Editing a minibinder against a Leptospira DUF4303 protein

The target is a DUF4303 domain-containing protein from Leptospira, possibly just one domain of it: MFDVQKLANFALSEIEKFSKEHPNETFYTFAIDSSLLCMNSIEHFEKSLKEFASKSPRYYDSPDQIRKLRESPKAWAYNGFVCFRSLNVPNGSDSGPFDENLYKEHCDLDREAQEKSAYAIAMDQVLEILRQKDAFRVLKKISDFRILSAIHPS

The starting design is a 70-residue minibinder: MSKKLYKVLLRILHKGSREFERVLDDRIEHAEASKSEESKEIAAQLLQIRHDFRRLVFEIEVILEPKAKE

Here is the predicted structure of the unmutated complex.
């Protein structure tokens, strides 16, 4: 099982550390994606859009395609600034707060079943705790700062 | 290479990408657990590879996604 409280406490601590390390960027979003904590700033989004559009102009010529870049954690400058699996004990045998077997089961499911997996439920619970604890209070961010759902931002 | 064959290749790569990311994460954790400077350099290299690979997966997803509106 996932230890949601321990994962949330770890995420809270790492988000605060990250916020203090990046005082000159303005952030617009946070997500948990593939066990990774992910963020992006307006500054890096604008830089990335120029880079991707220069390389592949026809894939970034509509608002919907630009929105996908803005909302896809894999494309962000800070995609995976911390990984939940780093909390697991490296002694090679056992349990940590991140259940690697349930995560592997999630990864093997089709998209519809993934939304109801134990991993998806646990990550949404972590996000709710982060909201309740005001985890992003130190972060310089826009007023419409968004915490994306753990599974399949659309 | 035809566009149909090209997209089939990209779908195969996309399907395998999840397992590759898991292997990368395991190697990063292993390297970060070691205290040597060589292992720290390996971990930094693997972290950069993961970052770049995830951006590549995003580019594949953009190519494979049908346009949502006319």
């Amino acid at each position: 099982m996932f230890d949601v409280q321990k994962l949330a406490n770890f995420a809270l601590s790492e988000i605060e550390k990250f916020s203090k390390e990046h005082p000159n960027e303005t952030f617009y979003t946070f997500a948990i994606d593939s066990s990774l904590l992910c963020m992006n700033s307006i500054e890096h989004f604008e830089k990335s859009l120029k880079e991707f559009a220069s390389k592949s102009p026809r894939y970034y010529d509509s608002p919907d395609q630009i929105r996908k870049l803005r909302e896809s954690p894999k494309a962000w400058a800070y995609n995976g600034f911390v990984c939940f699996r780093s909390l697991n004990v490296p002694n090679g045998s056992d349990s940590g707060p991140f259940d690697e077997n349930l995560y592997k089961e999630h990864c093997d499911l089709d998209r519809e079943a993934q939304e109801k997996s134990a991993y998806a439920i646990a990550m949404d619970q972590v996000l709710e705790i982060l909201r309740q604890k005001d985890a992003f209070r130190v972060l310089k961010k826009i007023s419409d700062f968004r915490i994306l759902s753990a599974i399949h931002p659309s | 290479m035809s566009k149909k064959l090209y997209k089939v290749l990209l779908r195969i790569l996309h399907k395998g990408s999840r397992e590759f990311e898991r292997v990368l994460d395991d190697r990063i954790e292993h390297a970060e657990a070691s205290k040597s400077e060589e292992s720290k350099e390996i971990a930094a290299q693997l972290l950069q590879i993961r970052h770049d690979f995830r951006r590549l997966v995003f580019e594949i997803e953009v190519i494979l996604e049908p346009k949502a509106k006319e």

Everything said here about structures and binding comes from computed predictions, not measurements.

What happens if binder arginine 22 goes to aspartate and arginine 54 to valine? Predicted affinity falls. On the binder's first helix, position 22 trades contact with target Tyr103 for a salt bridge to Arg85. On the second, Arg54 pairs with target Asp33, hydrogen-bonds to Asn79 and lies against Leu36 and Lys74, whereas valine keeps only Lys74. Binder Arg50 also loses its hydrogen bond to the target's Gly80 backbone. These losses probably outweigh the new bridge, and the starting sequence remains the working design.

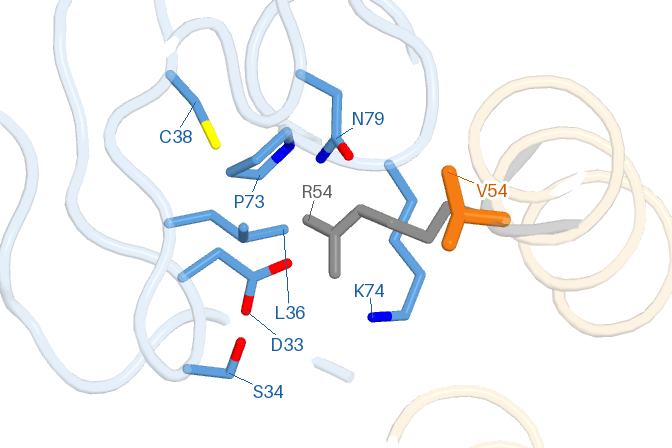
Arginine 54 to valine near target Asp33, Leu36, Lys74 and Asn79, with the old side chain gray, the new one orange and target residues blue. These views use one predicted model apiece and draw its polar contacts as dashes; a bond that most other predictions lack is treated as absent in the text.

How does the binder take phenylalanine 58 to tryptophan? The edit is predicted to be harmless, but brings no gain and is not kept. Phe58, on the second helix, nestles among target Phe52, Tyr60, Lys68, Leu69, Ser72 and Ala75. Tryptophan keeps these neighbors and now hydrogen-bonds to Tyr60, so the pocket seems to accept a larger ring.

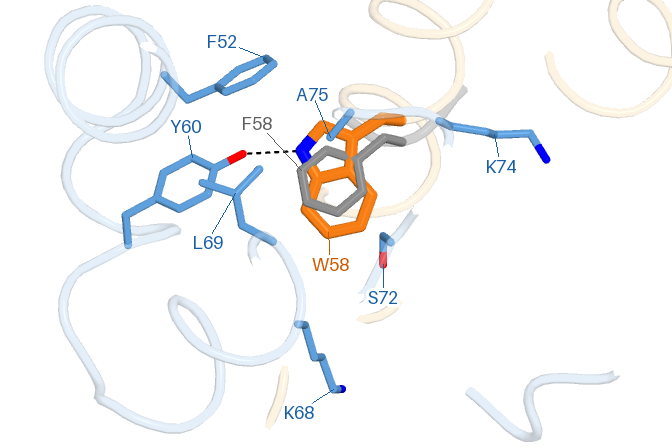
Phenylalanine 58 to tryptophan among target Phe52, Tyr60, Leu69 and Ala75.

What about arginine 55 to lysine with glutamate 65 to aspartate, both on the second helix? Predicted binding holds level, and the working design stands. Arg55 forms a salt bridge with target Glu51, contacts Phe52 and hydrogen-bonds to the Ala75 backbone; lysine merely rests against Ala75. The shorter Asp65 preserves a salt bridge to target Lys68 but no longer lies against it.

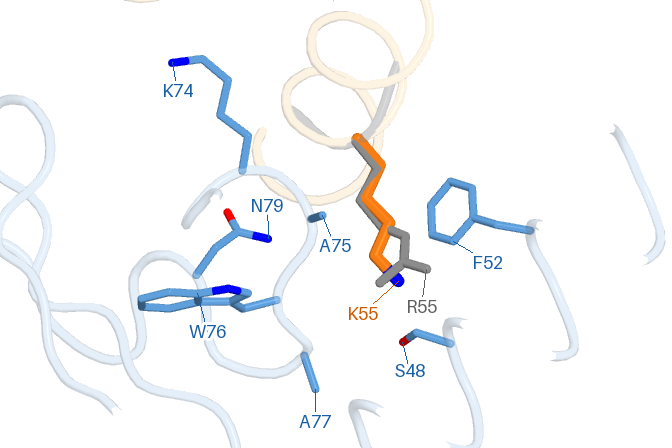
Arginine 55 to lysine beside target Phe52, Lys74 and Ala75.

What follows from phenylalanine 58 to valine? The result is a large predicted loss, and the model cannot place the binder reliably. A small, branched side chain probably leaves empty much of the pocket lined by target Phe52, Tyr60 and Leu69, which either aromatic ring can fill. Phe58 stays.

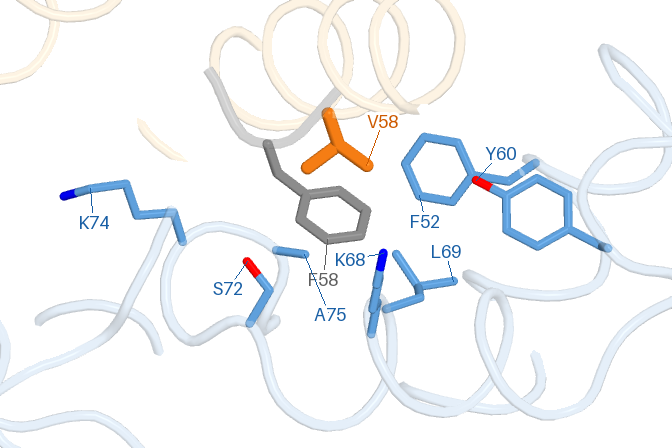
Phenylalanine 58 to valine amid target Phe52, Tyr60, Leu69 and Ser72.

How does arginine 55 to lysine fare alone? The modelled interaction gets stronger, and this candidate becomes the working design. Lysine gives up the bonds to target Glu51 and Ala75 and only grazes Phe52, Lys74 and Ala75, so its own contacts do not explain the gain. A new hydrogen bond from binder His51 to target Asn79 may contribute. The earlier level result suggests that Asp65 cancelled this benefit.

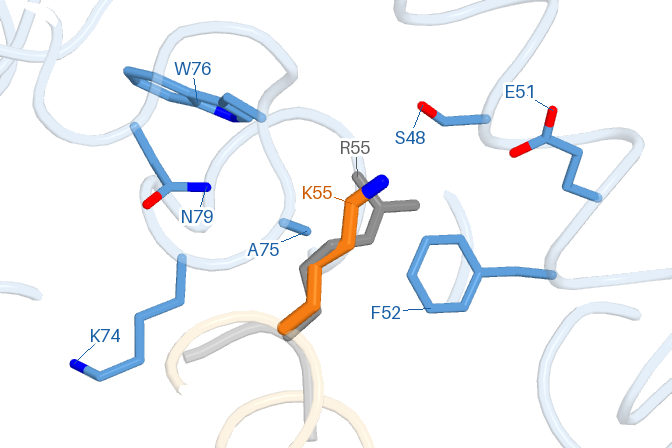
Arginine 55 to lysine near target Glu51, Phe52, Ala75 and Asn79.

What comes of glutamate 19 to aspartate with glutamate 29 to aspartate, both on the first helix? The pair is predicted to diminish binding and is dropped. Position 19 has no lasting target contact either way. Glu29 brushes target Arg85 and Ser86, while Asp29 makes a salt bridge to Arg85. Binder Lys67 also gains one to target Asp61, but binder Arg50 loses its bond to Gly80. The contacts give no clear reason, though aspartate's poorer fit in helices could matter.

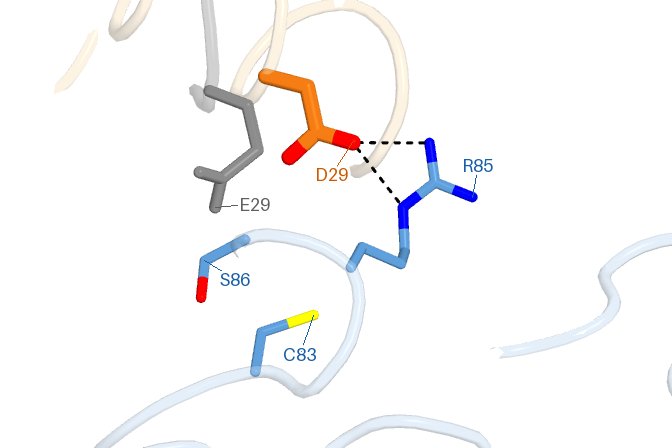
Glutamate 29 to aspartate beside target Cys83, Arg85 and Ser86.

What if aspartate 25 goes to phenylalanine and lysine 55 to tryptophan? Predicted affinity falls sharply, with no dependable binding arrangement, so neither edit is kept. The first removes a salt bridge from the first helix to target Arg85. The second puts a bulky ring where lysine only skims target Phe52 and Ala75. Lost charge or crowding could be responsible, at either site.

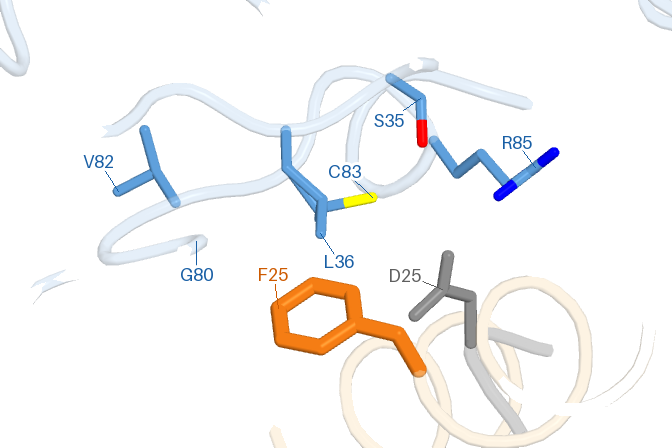
Aspartate 25 to phenylalanine, laid onto the earlier design's pose, near target Leu36, Cys83 and Arg85.

How do arginine 18 to serine and arginine 54 to phenylalanine act together? The modelled interaction gets much weaker and its geometry becomes uncertain, so the candidate is discarded. In the working design, Arg18 on the first helix contacts target Tyr103 and Cys107 and pairs with Asp108, which serine cannot do through charge. Phenylalanine likewise cannot replace Arg54's polar bonds to target Asp33 and Asn79. This candidate alone cannot separate the two costs.

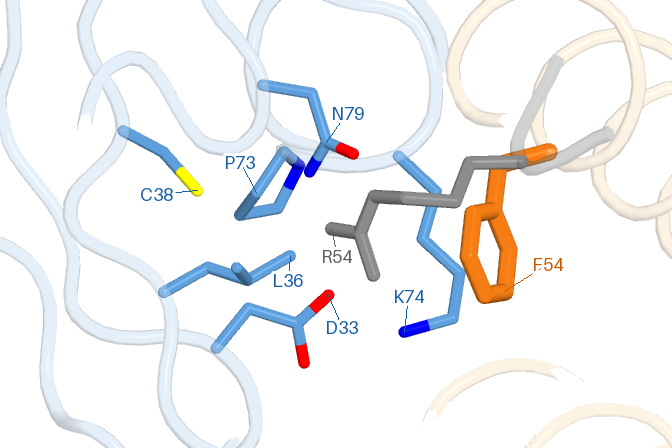
Arginine 54 to phenylalanine near target Asp33, Leu36, Lys74 and Asn79.

What does glutamate 21 to aspartate do? Predicted affinity is essentially unchanged, and Glu21 stays. From the first helix it makes only glancing contact with target Ser34, Lys74 and Arg85, and aspartate retains a light touch on Arg85. There seems to be little here to lose.

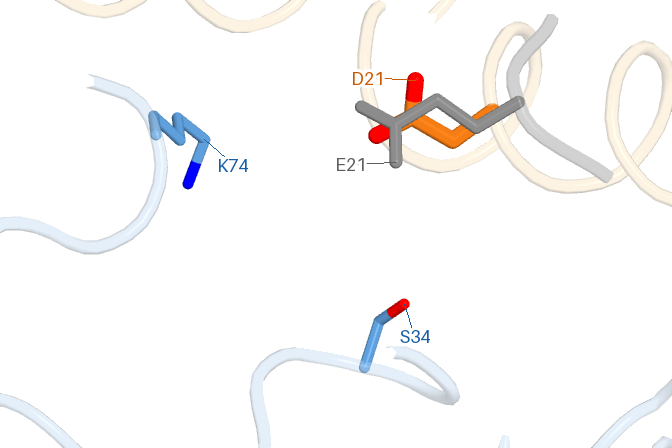
Glutamate 21 to aspartate near target Ser34 and Lys74.

And glutamate 59 to glutamine? This edit is predicted to be very harmful and is rejected. Both side chains reach from the second helix to target Phe52, but neutral glutamine loses the salt bridge to the target's Lys55. Binder His51 also loses its bond to target Asn79. Since the two side chains are similar in shape, negative charge is probably what counts.

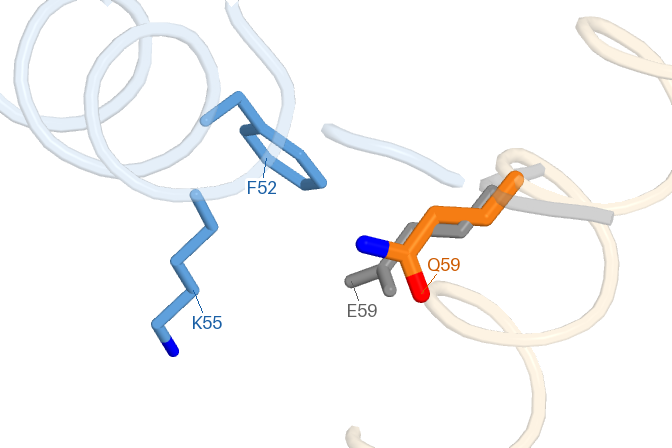
Glutamate 59 to glutamine beside target Phe52 and Lys55.

What is the effect of glutamate 29 to isoleucine with proline 66 to methionine? Together they are predicted to boost binding, and both enter the working design. Ile29 settles against target Arg85 and Ser86, which glutamate only brushed. Met66, late in the second helix, reaches target Tyr59 and Gln65, where proline had no stable contact. Target Arg85 also exchanges binder Asp25 for a salt bridge with Asp26 and a hydrogen bond with the Arg22 backbone. Added nonpolar contact may help, as may removing a proline from a helix, but neither edit can claim the gain alone.

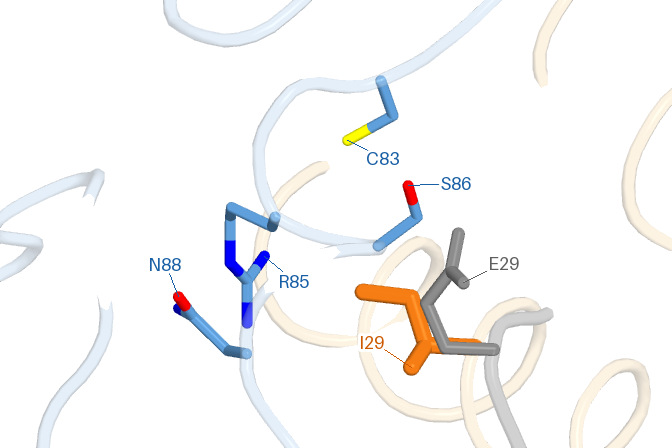
Glutamate 29 to isoleucine near target Cys83, Arg85 and Ser86.

Where do aspartate 25 to serine and arginine 50 to histidine lead? They bring neither a predicted gain nor a loss, and are set aside. Position 25 now touches the area around target Cys83 and Arg85 only lightly, with either residue. His50 gives up the Gly80 hydrogen bond and most contact with target Leu36. New contacts may compensate: binder Ile29, His51 and Glu70 meet target Val89, Asn79 and Arg58, respectively.

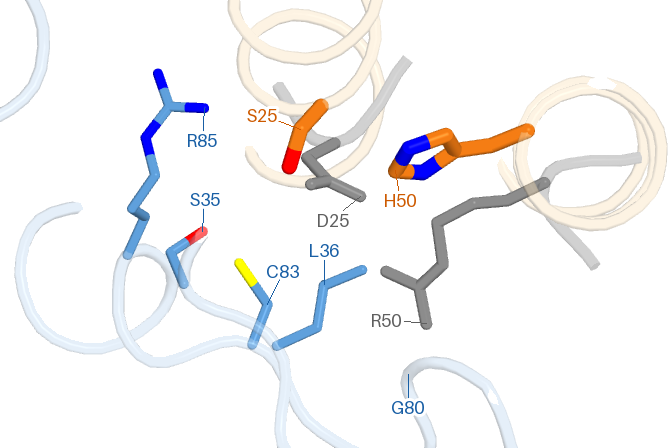
Arginine 50 to histidine and aspartate 25 to serine near target Leu36, Gly80, Cys83 and Arg85.

How about aspartate 26 to glutamine with isoleucine 29 to tyrosine? The modelled interaction stays about as strong, so the working design is unchanged. Asp26 pairs with target Arg85 but sits near the like-charged Glu100; glutamine sheds both and hydrogen-bonds to target Asp94. Tyr29 keeps Arg85 and Ser86 and adds Cys83, suggesting room for a ring on this patch.

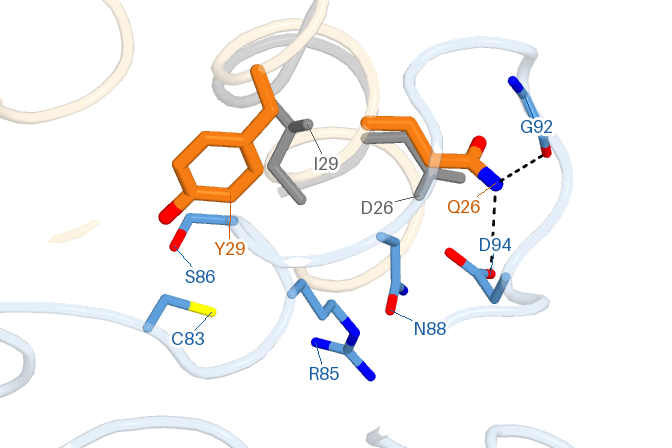
Isoleucine 29 to tyrosine and aspartate 26 to glutamine near target Cys83, Arg85, Ser86 and Asp94.

What results from arginine 18 to serine with aspartate 26 to serine? Predicted affinity rises, and both edits are carried forward. Arg18 by now pairs with target Asp33 but lies close to the positive Lys74; Ser18 instead rests against Cys107. Ser26 holds target Arg85 by a hydrogen bond, without placing a negative charge near Glu100. Binder Lys15 also gains a bond to the target's Asp108 backbone. Relief of two charge repulsions is a plausible cause. Ser18's presence here also points to Phe54 as the likelier problem in their earlier pairing.

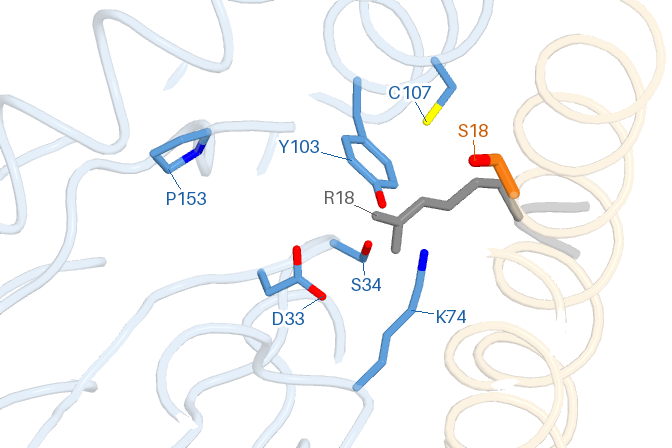
Arginine 18 to serine near target Asp33, Lys74, Tyr103 and Cys107.

What does the model make of phenylalanine 58 to tyrosine? The edit is predicted to be neutral, and Phe58 remains. Like tryptophan, tyrosine keeps the pocket contacts and hydrogen-bonds to target Tyr60. Filling the space with a ring appears to matter more than that extra bond.

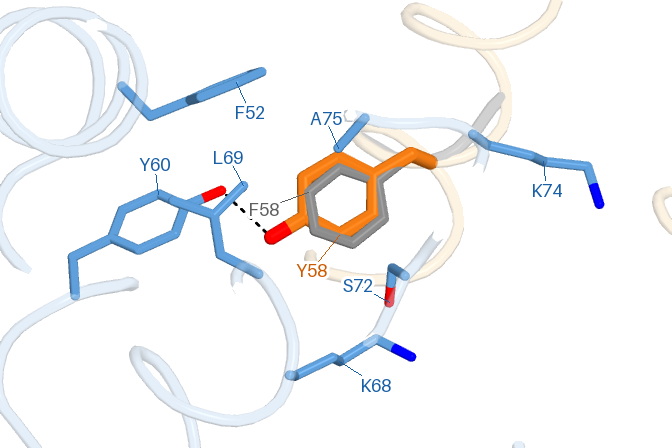
Phenylalanine 58 to tyrosine among target Phe52, Tyr60, Leu69 and Ala75.

What happens with arginine 50 to valine and arginine 54 to proline? The predicted loss is severe, no reliable complex emerges, and both edits are dropped. These arginines, a helical turn apart, cover target Leu36 and bond to Gly80, Asp33 and Asn79. Neither replacement has a polar side chain, and proline probably distorts the second helix as well.

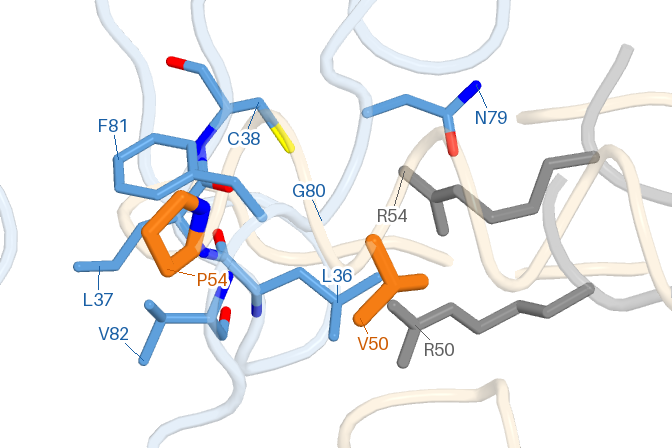
Arginine 54 to proline and arginine 50 to valine, laid onto the earlier design's pose, near target Leu36, Asn79 and Gly80.

How do histidine 51 to serine and arginine 54 to leucine fare? The modelled interaction gets weaker, and the working design stands. Serine loses histidine's faint contacts with target Trp76, Ala77 and Asn79. Leucine, like valine before it, keeps only target Lys74. Binder Arg50 also leaves Leu36 and Gly80 for the target's Asn79 backbone. A nonpolar residue at 54 again seems unable to satisfy this polar site.

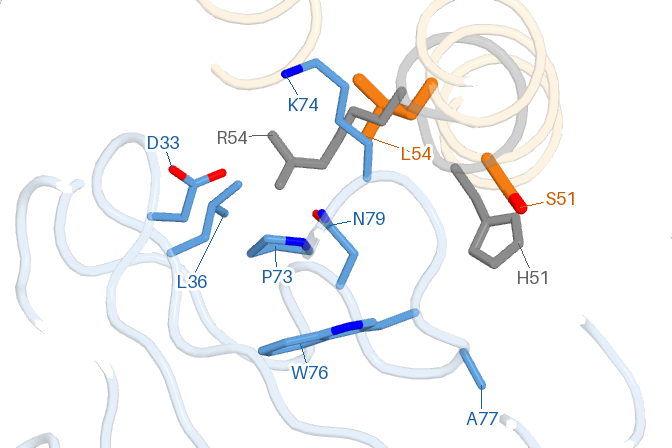
Arginine 54 to leucine and histidine 51 to serine near target Asp33, Lys74, Trp76 and Asn79.

What of glutamate 59 to aspartate with isoleucine 63 to alanine? The pair is predicted to be harmless without helping, and is not adopted. Ala63 still meets target Tyr59, as isoleucine does. Asp59 keeps target Phe52 but lacks the salt bridge to the target's Lys55, so losing that bridge cannot by itself explain glutamine's large cost. A negative charge nearby may suffice.

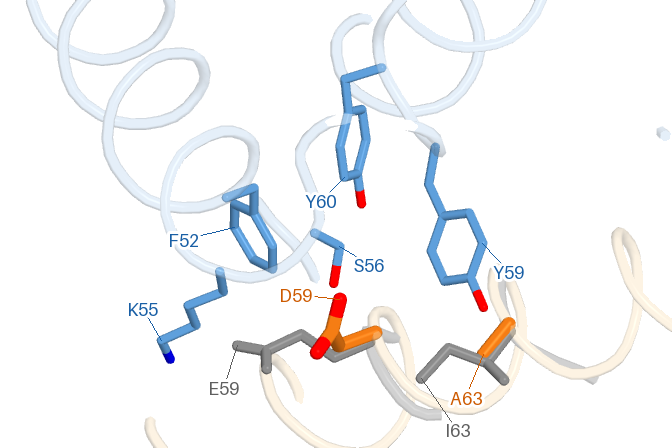
Glutamate 59 to aspartate and isoleucine 63 to alanine near target Phe52, Lys55 and Tyr59.

The best design overall carries Ser18, Ser26, Ile29, Lys55 and Met66. It is predicted to bind far better than the start, with a confidently modelled interface: MSKKLYKVLLRILHKGSSEFERVLDSRIIHAEASKSEESKEIAAQLLQIRHDFRKLVFEIEVILEMKAKE

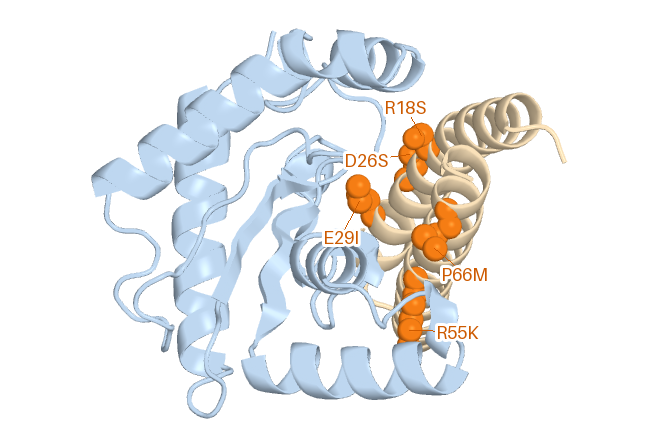
The whole final complex, with the target pale blue, the binder pale orange and side chains that differ from the start as orange spheres.

The predictions favor a binder anchored by its second helix. Position 58 wants an aromatic ring in the pocket formed by target Phe52, Tyr60 and Leu69, and position 59 a negative charge near the target's Lys55. Position 54 appears to want arginine, reaching target Asp33 and Asn79: every candidate replacing it is predicted to bind less well, though each carries a second edit. Lysine is preferred to arginine at 55.

Around that core, the predictions favor two pairs of binder residues. Ile29 and Met66 supply nonpolar contact against target Arg85 and Tyr59, respectively, while the small, neutral Ser18 and Ser26 keep like charges away from target Lys74 and Glu100. They argue against valine at 58, glutamine at 59 and nonpolar residues, including proline, at 54, and against assuming that an extra salt bridge or hydrogen bond will raise predicted affinity.